Nanobody design against a Corynebacterium DUF5318 domain-containing protein

Target, the DUF5318 domain-containing protein: MQYQNEISHQLARRQTLRQFRAGLVQKDTICDAEFILVTASKYHGHLADYPCPICGSEDLRVVLWVYGDEIGRAAGSARSEEEIEQLVKNGRQATVHTVEVCPTCKWNHLLKAETATAS

Starting nanobody, numbered sequentially along the chain: QVQLVESGGGLVQPGGSLRLSCAASGFSLFLYRMNWVRQPPGKGLEWVSDINQAGNKTTYVDSVEGRFTIIRDNDKKMVYLQMTSLKTEDTAVYYCAKDKPPGHSGGYEHEGQGTQVTVSS

Backbone model:
């Protein structure tokens, strides 16, 4: 499996965090992860190797969310890298959002967007 | 709680332009397809446009294609509708709407009060 066309959201993430630390953005406007995202991160994601940037929790998670017209009913769901590899077999493509989510405080942010294809 | 706040409407002459904004809160915008729908005076809701989660696939009702552009900014939690070459038939209240979960039919989840667009000479 190969990723291409990466769009990084790291600059936007840093700007949001600076605004939060400066008191310009309220916590409840950025800590609004829905139950479905939190739940999916526990079942289909993995622990981040860094703490939540808002609350410091060690249970911050990273999850992959997939989209695309070529992947049928899998579109709009959380998937493992192995599952995404199967979805893009036979020349199909998928858009993959890499998302961080904190189950403790509900911080969530898009880290990057990529196109997944078969190798 | 889910909140969608539309703005940017107004009174404009035929041939004019407006940009509508939709501020989203209480949910992770980047997970959902998003729509603009409109309600002309005395009529029901009409679907106008949609945009996929990544923002790289858009569709439009035939009557606005080539004149309207839907855009999203997932980081700022915003959806926009850039409208050009406006016609009197475009007069309506415009709503942004979150796509319904799979297995639902017939409707869109809209939570906002909408923004009035009036195209009049």
């Amino acid at each position: 499996m190969q990723y291409q066309n990466e769009i990084s959201h790291q600059l936007a993430r840093r700007q949001t965090l600076r605004q939060f630390r400066a008191g310009l953005v309220q916590k409840d406007t950025i800590c609004d992860a829905e139950f479905i995202l939190v739940t999916a991160s526990k079942y289909h994601g993995h622990l981040a190797d860094y703490p939540c940037p808002i609350c410091g929790s060690e249970d911050l998670r990273v999850v992959l969310w997939v989209y695309g017209d070529e992947i049928g009913r899998a579109a709009g769901s959380a998937r493992s890298e192995e599952e995404i590899e199967q979805l893009v077999k036979n020349g199909r493509q998928a858009t993959v959002h890499t998302v961080e989510v904190c189950p403790t405080c509900k911080w969530n942010h898009l880290l990057k967007a990529e196109t997944a294809t078969a190798s | 709680q889910v909140q969608l706040v539309e703005s940017g409407g107004g009174l404009v002459q035929p041939g004019g332009s407006l940009r509508l904004s939709c501020a989203a809160s209480g949910f992770s915008l980047f997970l959902y397809r998003m729509n603009w729908v409109r309600q002309p005076p005395g009529k029901g809701l009409e679907w106008v446009s949609d945009i996929n989660q990544a923002g790289n696939k858009t569709t439009y009702v035939d009557s606005v294609e080539g004149r309207f552009t839907i855009i999203r900014d997932n980081d700022k939690k915003m959806v926009y509708l850039q409208m050009t070459s406006l016609k009197t038939e475009d007069t309506a209240v415009y709503y942004c709407a979150k796509d319904k979960p799979p297995g639902h039919s017939g409707g869109y989840e809209h939570e906002g009060q909408g923004t009035q667009v009036t195209v009049s000479s």

All structures are computed, and every effect comes from comparing predicted interfaces rather than from measurement.

Candidate 1. With F27M/F30M, the binder is predicted to hold the target less tightly. M27 lies against target E34 as the phenylalanine does, while M30 keeps the backbone hydrogen bond to target Y67 and the contact with V99, and adds L110. These contacts do not explain the loss. The starting design remains the parent, the best design so far.

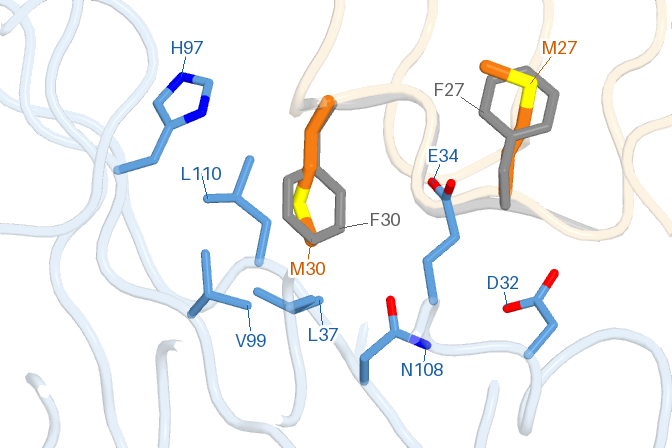
F27M/F30M near target E34, V99 and L110, with old side chains gray, new ones orange and target residues blue. Here and below, any dashes link polar atoms that lie close in one sampled model; the text counts only contacts that most of the models share.

Candidate 2. The F27W/S28T variant is expected to bind less tightly than the parent. W27 still rests on target E34, and T28 trades a hydrogen bond to target N108 for backbone-mediated bonds with E34 and packing against E34 and L37. The bulkier ring may be the cost, but neither swap is tested alone. Both are dropped.

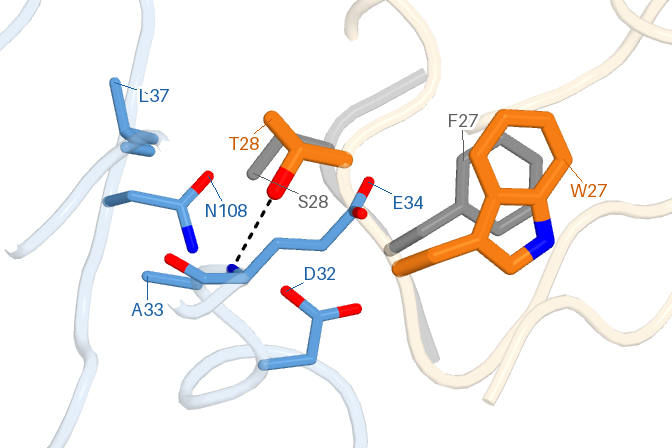
F27W/S28T beside target E34, L37 and N108.

Candidate 3. Carrying A54D/P101L, the modelled complex is more stable than the parent. A54 only grazes target T95 and H97, whereas D54 hydrogen-bonds to H97, a natural partner for a carboxylate. Binder position 101 makes no steady contact before or after, and binder K77 gains a bond to the backbone of target T29. D54 is the likelier contributor, and both swaps pass into the new parent.

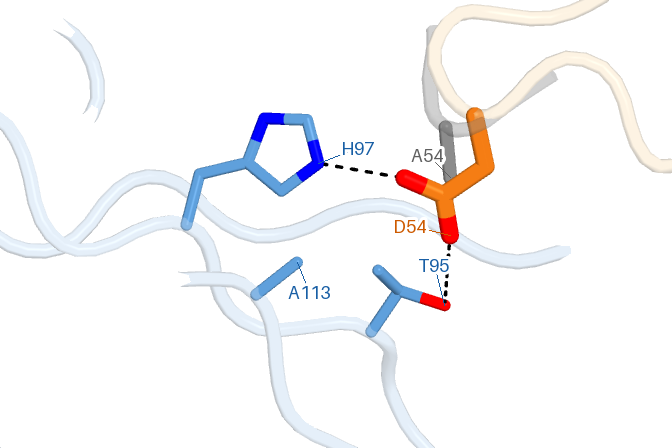
A54D with target T95, H97 and A113.

Candidate 4. F30M/R33G/H104G is classed as affinity-enhancing in the prediction. The flexible M30 spreads from target V99 onto N108, H109 and L110, and the backbone bond to target Y67 passes to binder L31. Neither glycine holds a contact, and H104's faint touch on target R73 disappears. Binder S28 moves from target N108 to E34, while binder G26 and D75 lose their bonds to target D32 and H9. Broader packing may explain the gain, and all three swaps carry forward.

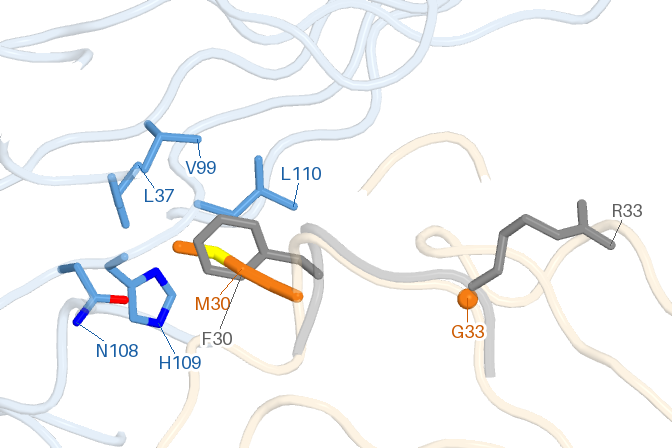
F30M/R33G with target V99, N108, H109 and L110.

Candidate 5. What S28A/L31I/Y32T does is sharply reduce predicted binding. In the parent, S28 and Y32 hydrogen-bond to target E34, and L31 sits against target L37 and W65. Losing a hydroxyl, moving a branch point and shortening the tyrosine could each disturb this patch, but the candidate cannot be placed reliably, so its contacts are unknown. The parent stays.

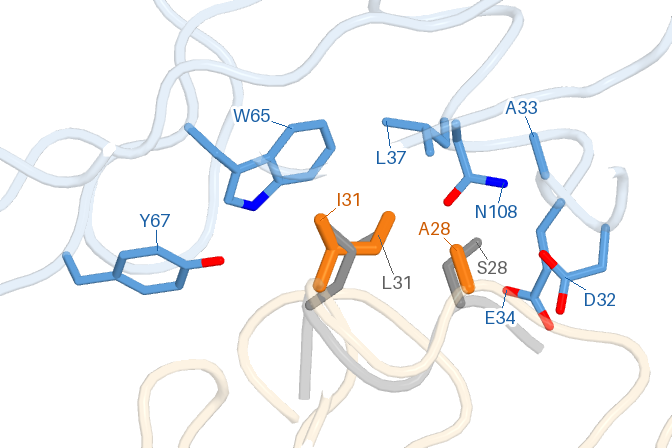
S28A/L31I near target E34, L37, W65 and Y67.

Candidate 6. With F27W/Y32F/Q53F, the binder is expected to bind far less tightly, and no dependable binding position emerges. Y32F removes the hydroxyl that presumably bonds to target E34. The other swaps enlarge the barely engaged F27 and put a ring where Q53 meets target Y67. Any of the three could be responsible, and none is kept.

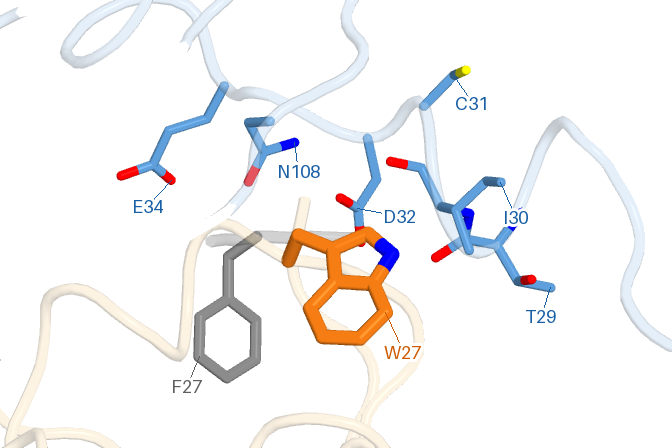
F27W laid onto the parent's pose, near target I30, D32 and E34.

Candidate 7. The S28H/Q53I/P102L variant is predicted to bind much more weakly than the parent and is set aside. The replaced residues contact target E34, Y67 and G76, respectively. Histidine may crowd the serine's site, and losing proline may loosen its loop, but the modelled arrangement is too uncertain to tell.

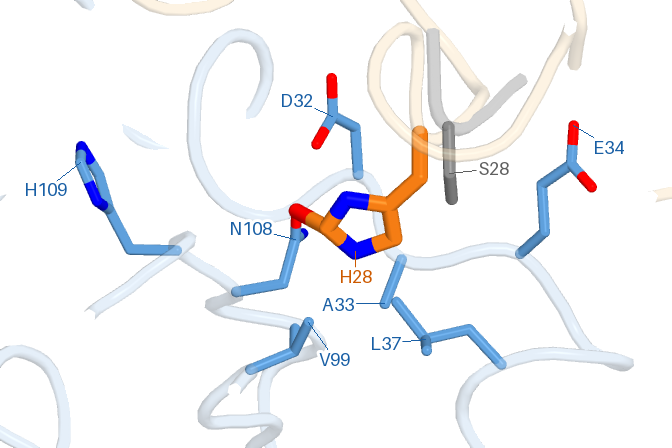
S28H among target D32, E34, L37 and N108.

Candidate 8. With S28T/E109D in place, the complex is computed to be more stable, and this becomes the parent. T28 keeps the serine's contacts with target E34, bonds to it through its own backbone as well, and adds a bond to the backbone of target D32. Binder position 109 has no lasting contact in either form. Threonine's branched side chain plausibly steadies the loop, which would point to F27W as the problem in candidate 2, though the parent differs.

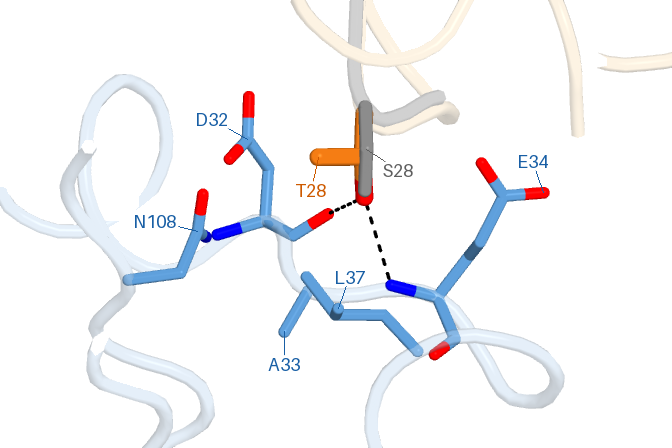
S28T beside target D32, A33 and E34.

Candidate 9. The double reversion T28S/M30F is classed as lowering predicted affinity. S28 leaves target D32 and E34 for N108, and F30 lies on target V99, H109 and L110. Binder G26 and D75 recover their bonds to target D32 and H9, apparently without making up the difference. The parent keeps T28 and M30.

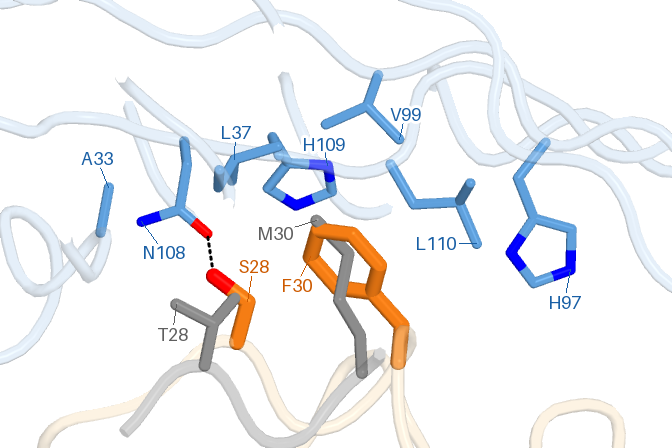
T28S/M30F with target V99, N108, H109 and L110.

Candidate 10. The effect of F27N/Q53Y is a large drop in predicted binding. N27 bonds with target I30, D32 and N108, and Y53 reaches target H97 as well as Y67. The binder shifts, gaining a salt bridge from its K98 to target E34 but losing T28's bonds to target D32 and E34. The new contacts seem a poor exchange for that network, and the parent stands.

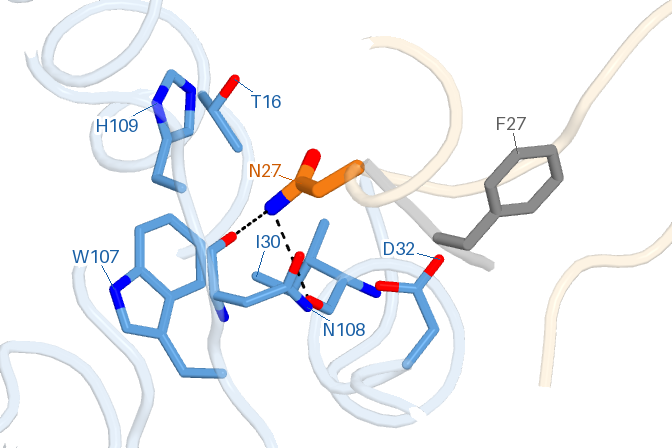
F27N near target I30, D32 and N108, with the parent laid onto the new pose.

Candidate 11. With L31G/Y32D, the modelled binder holds far less tightly and finds no convincing placement. Glycine removes the side chain that meets target I36 and W65 in the parent. Aspartate replaces a hydrogen-bond partner of target E34 with a like charge, which probably repels it. Neither swap is retained.

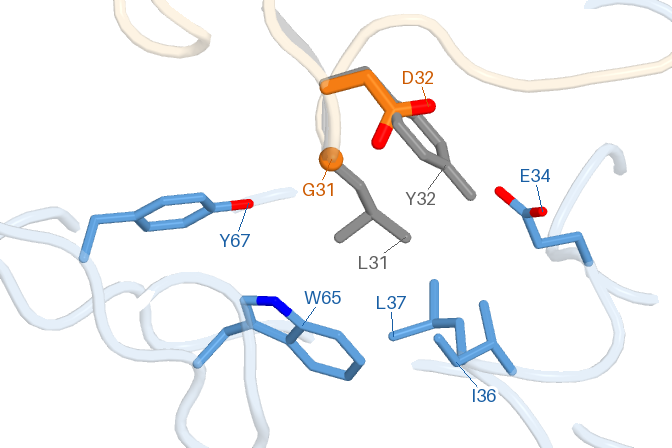
L31G/Y32D laid onto the parent's pose, with target E34, I36 and W65.

Candidate 12. The T28Y/L31F/Y32K variant is expected to bind much less tightly and is discarded. Lysine could in principle pair with target E34, but the two rings may be too large for the sites that binder T28 and L31 occupy. Without a trustworthy structure, this remains an inference.

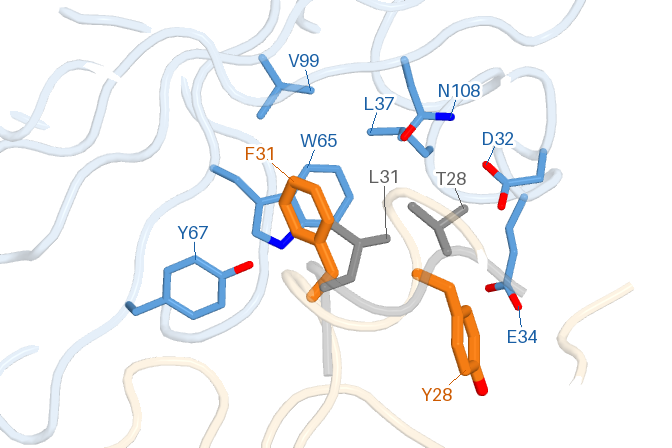
T28Y/L31F near target D32, E34, W65 and Y67.

Candidate 13. Carrying T28S/D54N, the predicted complex is far less stable than the parent, which is retained. S28 keeps only its backbone bond to target E34, and the neutral N54 merely brushes target T95 and H97, with no hydrogen bond. Two conservative swaps thus appear to loosen two separate anchors, despite added contacts from binder L31 and D75.

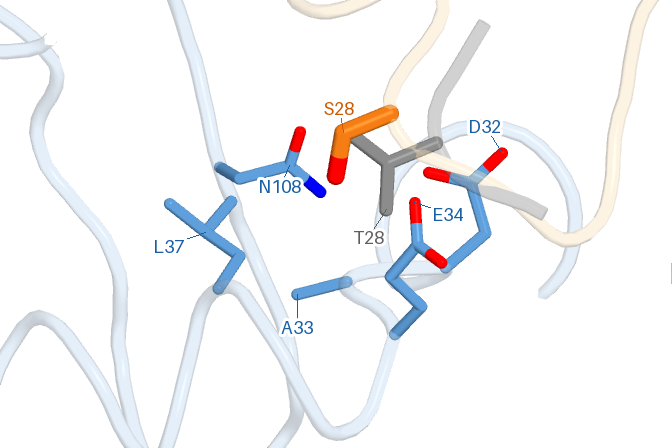
T28S beside target D32, E34 and N108.

Candidate 14. M30F/L101Q/G107E is classed as strongly affinity-reducing in the prediction and goes no further. F30 keeps target V99 and L110 but loses N108, and binder T28 loses its bond to target D32. Binder positions 101 and 107 have no steady contacts either way, while binder D75 and K77 gain some. The contacts hardly account for so large a loss.

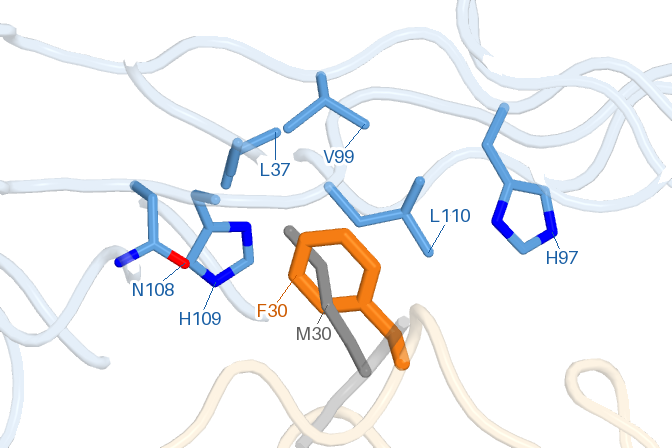
M30F with target V99, N108 and L110.

Candidate 15. What L31I/D54N does is greatly weaken predicted binding, so the parent is unchanged. I31 only skims target I36 and W65, and the backbone bond to target Y67 moves to binder M30. N54 rests against target T95 and H97 without hydrogen-bonding. Leucine's shape and aspartate's charge may both matter.

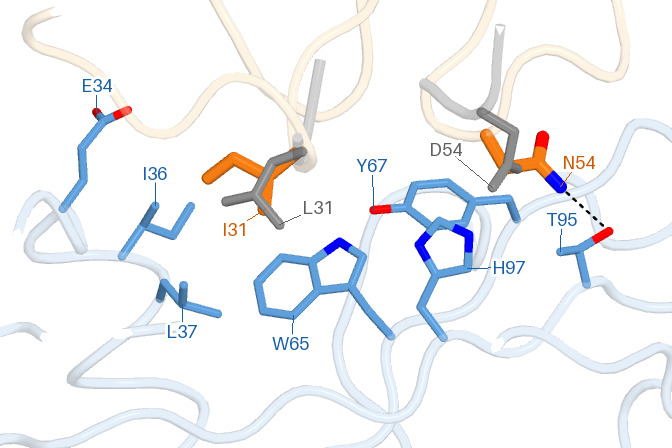
L31I/D54N with target I36, W65, Y67, T95 and H97.

Candidate 16. With F27K/Q53Y, the binder is computed to bind far less tightly, and its position on the target is unresolved. F27 lies at the edge of target D32 and E34, so lysine might seem complementary. Q53Y also appears in candidate 10, suggesting that a ring beside target Y67 is unwelcome, although both candidates replace F27 too. Neither swap is adopted.

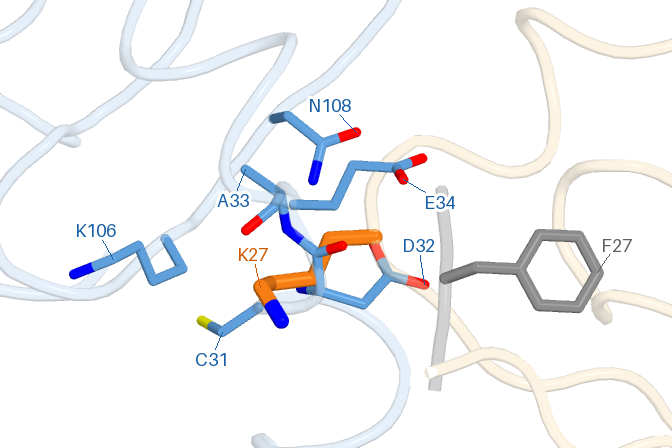
F27K laid onto the parent's pose, near target D32, E34 and K106.

The best design overall is candidate 8, which carries S28T/F30M/R33G/A54D/P101L/H104G/E109D. It has a confidently modelled interface and is predicted to bind far better than the start.

Final sequence: QVQLVESGGGLVQPGGSLRLSCAASGFTLMLYGMNWVRQPPGKGLEWVSDINQDGNKTTYVDSVEGRFTIIRDNDKKMVYLQMTSLKTEDTAVYYCAKDKLPGGSGGYDHEGQGTQVTVSS

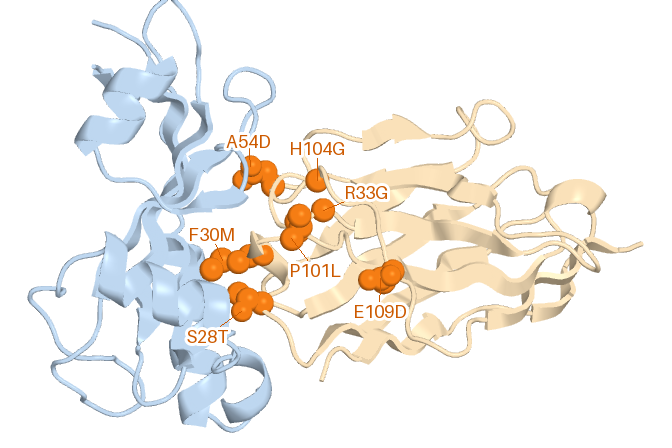
The final complex, with the target pale blue, the binder pale orange and side chains that differ from the start as orange spheres.

The predictions favor a binder that centres its interface on positions 28 to 32. Threonine at 28 bonds to the backbone of target D32 and E34, and flexible methionine at 30 covers target V99, N108 and L110. Leucine at 31 fits against target I36 and W65 while its backbone bonds to Y67, and tyrosine at 32 offers a ring and a hydrogen bond to target E34.

Around that core, the predictions favor aspartate at 54 for target H97 and glutamine at 53 against target Y67. Binder K57 and K77 form salt bridges with target D69 and D32, though neither lysine is varied, and binder P102 rests on target G76.

They disfavor candidates that replace binder F27, despite its light contact, or that alter L31 or Y32, put a ring at 28, put aromatic or branched hydrophobic residues at 53, or neutralize D54. Extra contacts gained at the expense of T28's hydrogen bonds bring no predicted benefit. Because every candidate combines swaps, each single-position preference is an inference.